# Antibody Fv variants against a DUF1805 domain-containing protein

The target was a DUF1805 domain-containing protein from Planctomycetota, and the sequence used may represent a single domain. The site lay mostly near its C-terminus, across glutamate-rich helices and the loop joining them.

Target sequence: MSQPLPRHTTRELSFENGTAIGISNRWNGGQYCSILTEAGIVGCGIYDLATATEFGQAIAIAKGTPEIPLVEPEDLFDAPIVGCTPRAEEIGVRPGMTGREAAELMLKAGP

Starting Fv: VH: QITLKESGPTLVKPTQTLTLTCTFSGFSKSEGIVHDSWIRQPPGKALEWLASIDPKDNKYNNPSLKSRLTVTKDTSKNQVVLTMTNMDPVDTATYYCARIDLGDRPGLVIDVWGQGTLVTVSS VL: DIQMTQSPSSLSTSVGDRVTITCRASQGISKYLAWYQQKPGKAPKLLIYAASTLESGVASRFSGSGSGTDFTFTISSLQPEDVATYFCQQDYTVQFTFGQGTKLEIK

A model of the two together, with the target as the first chain:
Amino acid sequence: MSQPLPRHTTRELSFENGTAIGISNRWNGGQYCSILTEAGIVGCGIYDLATATEFGQAIAIAKGTPEIPLVEPEDLFDAPIVGCTPRAEEIGVRPGMTGREAAELMLKAGP
Amino acid sequence: QITLKESGPTLVKPTQTLTLTCTFSGFSKSEGIVHDSWIRQPPGKALEWLASIDPKDNKYNNPSLKSRLTVTKDTSKNQVVLTMTNMDPVDTATYYCARIDLGDRPGLVIDVWGQGTLVTVSS
Amino acid sequence: DIQMTQSPSSLSTSVGDRVTITCRASQGISKYLAWYQQKPGKAPKLLIYAASTLESGVASRFSGSGSGTDFTFTISSLQPEDVATYFCQQDYTVQFTFGQGTKLEIK
């Protein structure tokens, strides 16, 4: 019948320091998810930190495992941050933190 | 205005398990992002980070000691507890609890230290 | 993990002298280095964070500089109350580590 479309979902995520937008995108053979705040993004490994740094953006990337891949934005909550841009470091994000902690720091910093 | 106080045994025999408790007191806790940490200092030697715990019960352990360390939190008692198994004389040190409030300044910089408790490991 | 190497291990100098202590990280840590003062029998006290930012209430004779792997701590004019051991700490990762310390004495 109809050909299946790629999936995109978005929802509000509640944090102690505010509300963020969670997104999930899935297509044939690929997926990514993100937590979007006005100050920056917590995302999976698809984000390019060098480009984000060039544009002065706050981005932190988390790493999943083959057993626990990062597919839905909630999967970022307990995943370790493995890299971030200088702007995210100024906000207080550090490698080894969880995605939830990084998102809280971005929400506290604000725009 | 927050204060931290370590409590627990000051003498432990080799192979025994050490349990230390950090008790918080003072005005209201920060709503921000905090890490509560255990740090030790052998006599005359460098400080060594042991373990940390955050408000969401995420735990971070020093990899060189990971199998020996457990950190837990009891929010109802305002306490953070360190358990360290198989104590050895080389573990003789002053043990500090510490708080890092990421809302006060960026980074994992220690705002408040406890007074420390000396734990001696000997027969 | 990120190892911090501090130099010198001890230093004896006179009141009023300029004191310089260095800290080297085993890998780049940007500017995320702190300096602490520890007096005998006491817990450390934060002096400087983010390599060069003076903590509130800390005397202006204390300063820090550096980024990447090489960092410097300076006391512009040593006072008698500055006798202590000084430590650097990297706070670049959640697995933070400390230098071995520099014992400062007045001769």

All structures and binding outcomes here were computed, and none came from measurement. HC and LC mark the binder's heavy and light chains, each numbered sequentially. Each round mutated the best design so far, called the parent.

Round 1. HC Ile33 to Arg in CDR-H1 was paired with HC Leu108 to Tyr in CDR-H3. The isoleucine had rested against target Glu101, Glu104 and Leu105, while the leucine had grazed target Arg94 and Met97. The mutations left the predicted hold on the target looser, and the parent was kept. The variant could not be placed with confidence. Arginine might seem suited to an acidic helix, but lost hydrophobic packing or the tyrosine's bulk may have outweighed any attraction.

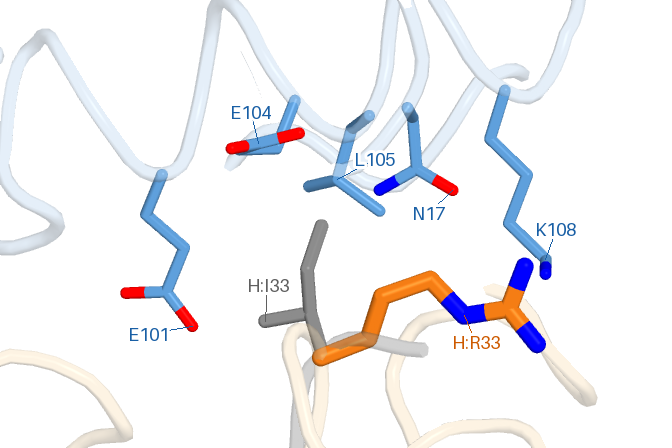
HC Ile33 to Arg, overlaid on the parent's pose, with the old side chain gray, the new one orange, and target Asn17, Glu101, Glu104, Leu105 and Lys108 blue. The close-ups each come from a single predicted structure, whose polar contacts are dashed; some don't hold up in repeat predictions, and the text doesn't count them.

Round 2. HC Asn58 to Gln in CDR-H2 came with HC Gly107 to Tyr in CDR-H3. The asparagine had lain against target Thr98, and the glycine had brushed target Gly92 and Arg94. The pair was expected to come out far ahead of the parent if tested, and both mutations were carried forward. HC Gln58 still met target Thr98, and HC Tyr107 only skimmed target Arg94. Nearby, that arginine gained a hydrogen bond from the HC Pro106 backbone and packing from HC Leu108. Target Met97 gained contact with HC Tyr60 but lost it with HC Leu102 and LC Val94. Replacing a flexible glycine may have settled CDR-H3 against the target, though neither mutation was tried alone.

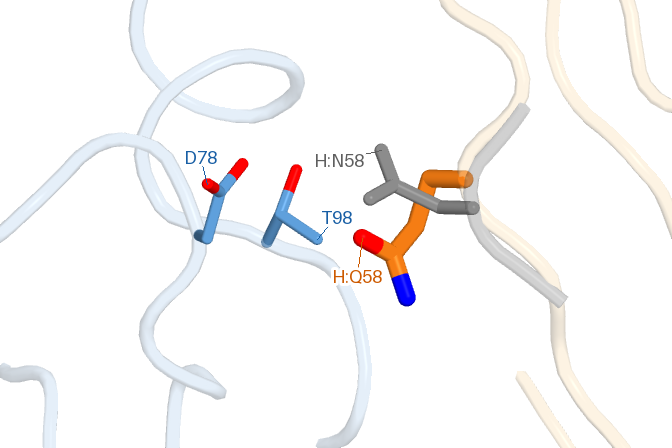
HC Asn58 to Gln, with target Asp78 and Thr98.

Round 3. HC Lys56 to Gln changed a CDR-H2 residue that had made no consistent contact with the target. With glutamine in place, modelled binding was about the same, so the parent stayed. The new side chain leaned on target Glu16, and LC Val94 regained contact with target Met97. These additions evidently counted for little.

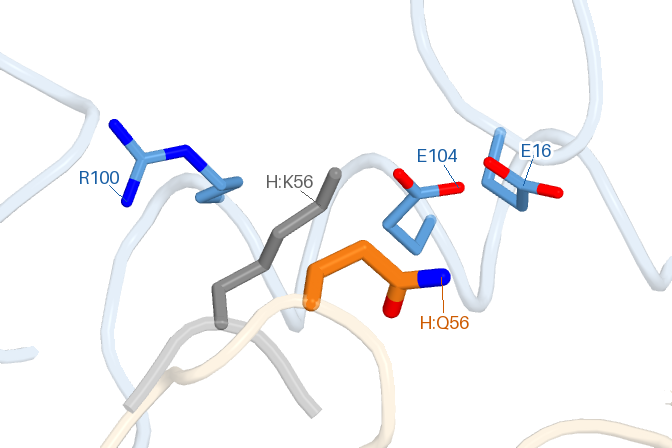
HC Lys56 to Gln, with target Glu16, Arg100 and Glu104.

Round 4. HC Gly32 to Met in CDR-H1 was combined with HC Leu108 to Arg. The glycine had lacked a regular partner, whereas the leucine had sat against target Arg94 and Met97. The mutations appeared to impair predicted binding severely and were dropped. No reliable bound structure emerged. A positive charge beside target Arg94 would plausibly be repelled, and losing the glycine could also have strained CDR-H1.

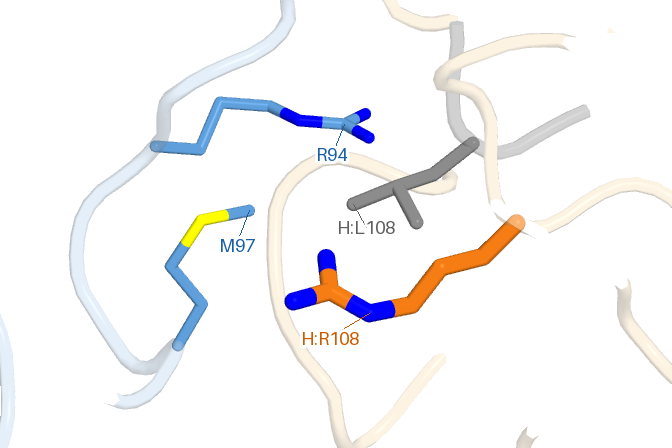
HC Leu108 to Arg, with target Arg94 and Met97.

Round 5. HC Tyr60 to Thr in CDR-H2 accompanied LC Val94 to Leu in CDR-L3. The tyrosine had covered target Met97 and hydrogen-bonded to target Glu101 and the Thr98 backbone. The valine had touched target Gly96 and shared a backbone-to-backbone hydrogen bond with target Pro95. The computed effect on binding was strongly unfavorable, and the parent was retained. The variant's position on the target was uncertain. Threonine was probably too short to replace the ring, and leucine may have fitted poorly so close to the target backbone.

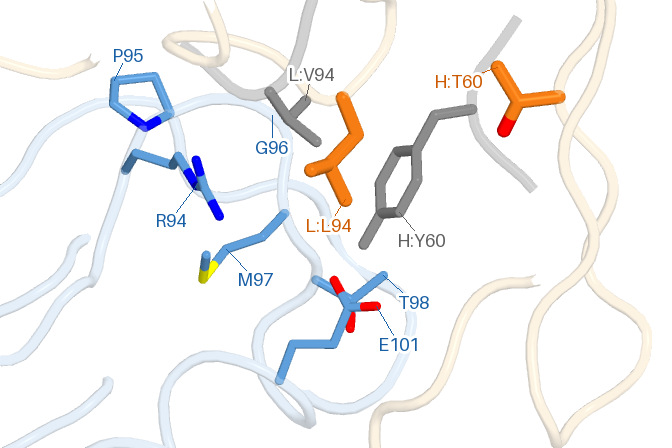
LC Val94 to Leu and HC Tyr60 to Thr, with target Arg94 through Thr98 and Glu101.

Round 6. HC Glu31 to Thr and HC His35 to Tyr both fell in CDR-H1. The glutamate had only just reached target Glu16, while the histidine had pressed against target Glu101 and hydrogen-bonded to it. The pair left the modelled hold much looser, and neither mutation was kept. New contacts could not be assigned with confidence. The larger tyrosine may have been unable to present its hydrogen-bond donor where histidine had.

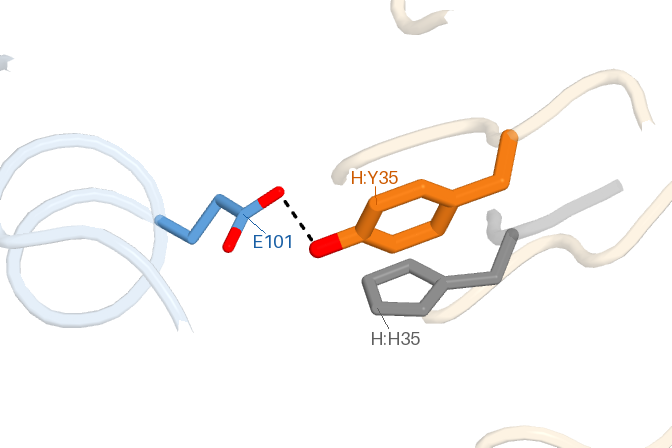
HC His35 to Tyr, with target Glu101.

Round 7. HC Gly32 to Lys was joined by LC Tyr32 to Glu in CDR-L1. The glycine had made no lasting contact, and the tyrosine had lain across target Glu89 and Arg94. This variant was predicted to finish far behind the parent in a test and was set aside. It had no convincing placement. Glutamate removed an aromatic surface and would have put negative charge near target Glu89, a likely penalty, although the glycine replacement could have contributed.

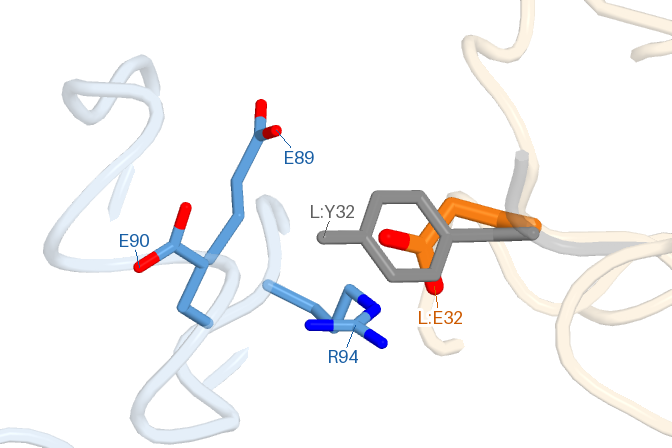
LC Tyr32 to Glu, overlaid on the parent's pose, with target Glu89, Glu90 and Arg94.

Round 8. HC Leu108 to Tyr was tried with LC Tyr92 to Phe in CDR-L3. The leucine had nestled against target Arg94 and Met97, and LC Tyr92 had made glancing contact with target Glu89, Arg94 and Pro95. With both in place, predicted binding was much weaker, and the parent stood. The complex could not be modelled reliably. Since the LC mutation removed only a hydroxyl, crowding at HC position 108 seemed the likelier cause. That agreed with round 1, but neither round isolated it.

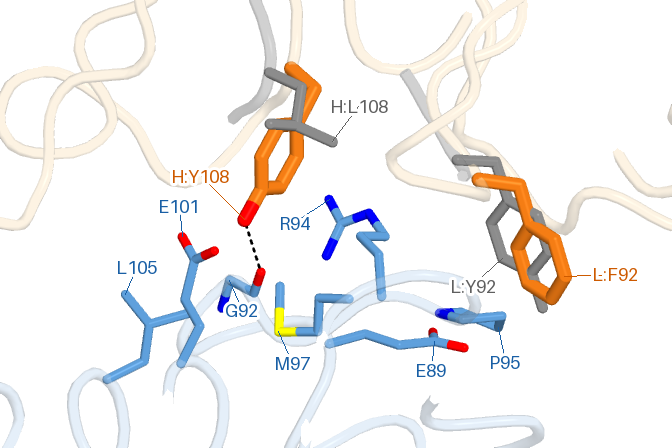
HC Leu108 to Tyr and LC Tyr92 to Phe, with target residues including Glu89, Arg94, Pro95 and Met97.

Round 9. HC Pro55 to Lys and HC Tyr60 to Phe both altered CDR-H2. The proline had made no steady contact, while the tyrosine had engaged target Met97, Glu101 and the Thr98 backbone. The pair appeared to improve computed binding, and the variant became the parent. HC Lys55 formed a salt bridge with target Glu16. HC Phe60 gave up the hydrogen bonds but packed against target Met97 and Thr98, and LC Val94 again reached that methionine. The salt bridge may have supplied the gain, though the credit could not be divided. Together with round 5, this suggested that the ring mattered more than its hydroxyl.

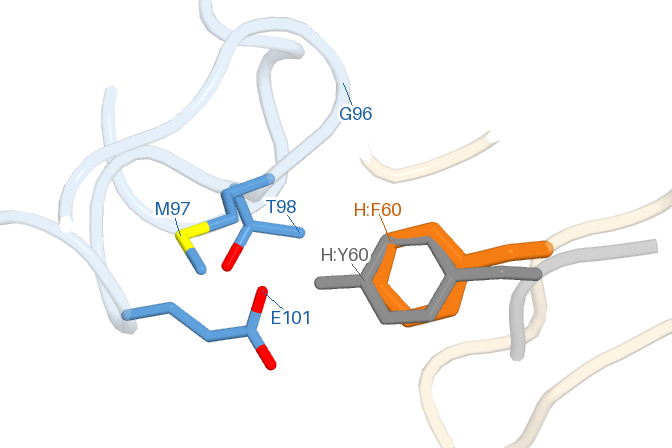
HC Tyr60 to Phe, with target Gly96, Met97, Thr98 and Glu101.

Round 10. HC His35 to Asn was paired with LC Asp91 to Trp in CDR-L3. The histidine had hydrogen-bonded to target Glu101, and the aspartate had held target Arg94 through a salt bridge and a backbone hydrogen bond. The predicted effect on binding was highly unfavorable, and both mutations were discarded. No dependable pose was obtained. Tryptophan replaced a complementary charge with bulk, and asparagine may have been too short to reach the glutamate; either could have been responsible.

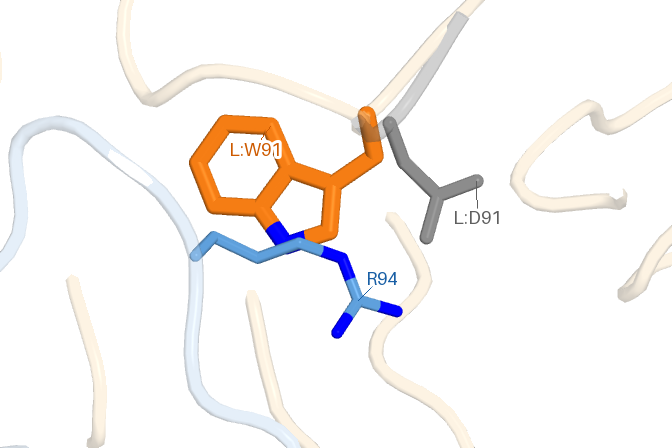
LC Asp91 to Trp, overlaid on the parent's pose, with target Arg94.

Round 11. LC Tyr32 to His came with LC Val94 to Pro. The tyrosine had rested on target Glu89 and Arg94. The valine had contacted target Gly96 and Met97, with its backbone bonded to that of target Pro95. The mutations left the expected grip far looser, so the parent remained. The bound arrangement was unresolved. Proline lacks an amide hydrogen and probably could not keep the backbone bond, while histidine offered a smaller packing surface.

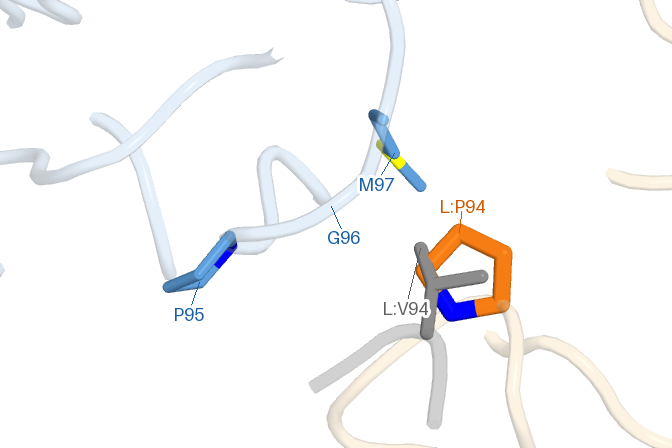
LC Val94 to Pro, with target Pro95, Gly96 and Met97.

Round 12. HC His35 to Leu was made alone, replacing the ring that had touched and hydrogen-bonded to target Glu101. If tested, it was expected to trail the parent by a wide margin, and it was not adopted. No trustworthy complex was predicted, but here the loss belonged to a single position. Leucine's side chain cannot hydrogen-bond, so it likely left the glutamate facing a nonpolar surface. The paired tyrosine and asparagine variants hinted that the donor's geometry mattered too.

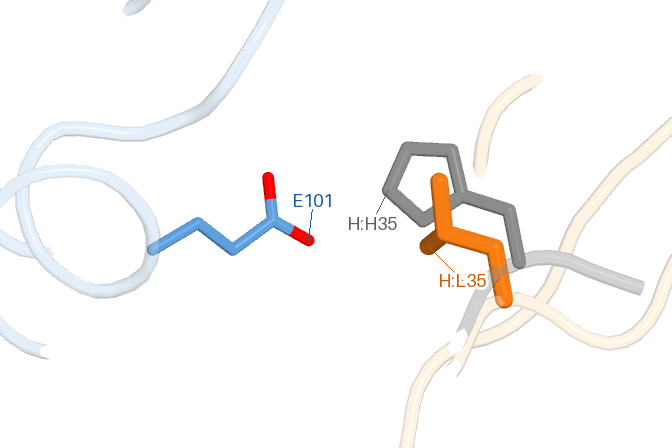
HC His35 to Leu, with target Glu101.

Round 13. LC Asp91 to Pro and LC Thr93 to Asp both lay in CDR-L3. The aspartate had paired with target Arg94, and the threonine had lightly touched target Arg94 and Pro95. With these in place, computed binding was far weaker, and the parent was unchanged. The model gave no firm placement. Proline removed the salt-bridging group and may have distorted the loop, and a new acid nearby evidently did not compensate.

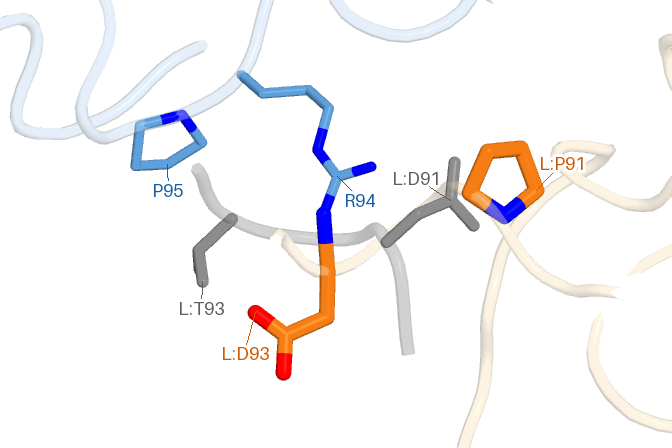
LC Thr93 to Asp and LC Asp91 to Pro, with target Arg94 and Pro95.

Round 14. HC Asp54 to Asn changed a CDR-H2 residue whose negative charge had sat close to target Glu101. The mutation appeared to improve predicted binding and was kept. HC Asn54 hydrogen-bonded to that glutamate. HC Gln58 also gained hydrogen bonds to target Thr98 and the Phe77 backbone, plus packing against target Arg100. An amide of nearly the same size most likely turned a repulsion into an attraction and let CDR-H2 settle more closely.

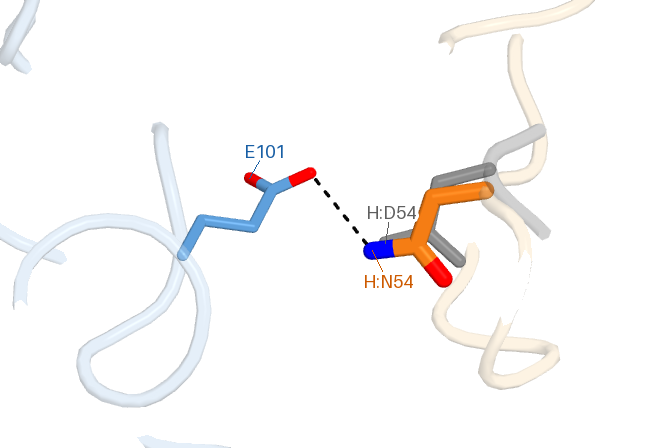
HC Asp54 to Asn, with target Glu101.

The round 14 variant was the best overall, with a confidently modelled interface and far better predicted binding than the start. It carried HC Asp54 to Asn, Pro55 to Lys, Asn58 to Gln, Tyr60 to Phe and Gly107 to Tyr, with the LC unchanged.

Final Fv: VH: QITLKESGPTLVKPTQTLTLTCTFSGFSKSEGIVHDSWIRQPPGKALEWLASINKKDQKFNNPSLKSRLTVTKDTSKNQVVLTMTNMDPVDTATYYCARIDLGDRPYLVIDVWGQGTLVTVSS VL: DIQMTQSPSSLSTSVGDRVTITCRASQGISKYLAWYQQKPGKAPKLLIYAASTLESGVASRFSGSGSGTDFTFTISSLQPEDVATYFCQQDYTVQFTFGQGTKLEIK

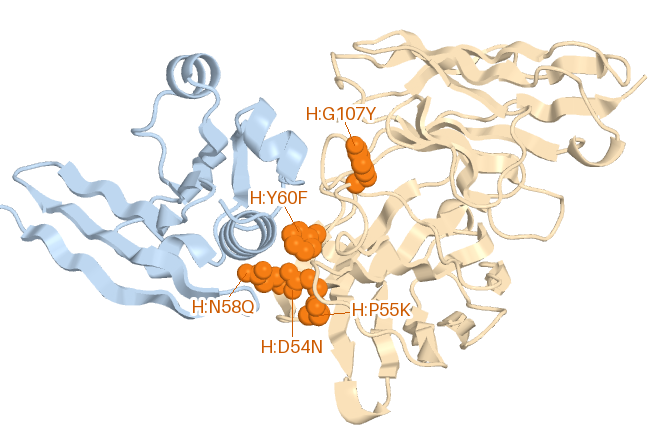
The whole final complex, with the target pale blue, the binder pale orange, and side chains that differ from the start as orange spheres.

Around target Glu101, the predictions favored well-placed hydrogen-bond donors, namely HC His35 and Asn54, with HC Ile33 lying along the same helix. They favored an aromatic ring at HC position 60 over target Met97 and Thr98, with no need for a hydroxyl. At the target loop from Arg94 to Met97, the preferred designs kept aliphatic HC Leu108, aromatic LC Tyr32, and the backbone hydrogen bonds of LC Asp91 and Val94. HC Lys55 facing target Glu16, polar HC Gln58 and HC Tyr107 each arrived in a favorable pair of mutations.

The clearest things to avoid were an acid at HC position 54 and a nonpolar replacement for HC His35. Less directly, the paired mutations argued against large or charged residues at HC positions 33 and 108, an acid at LC position 32, replacing HC Gly32, and proline at the CDR-L3 positions that bonded to the target.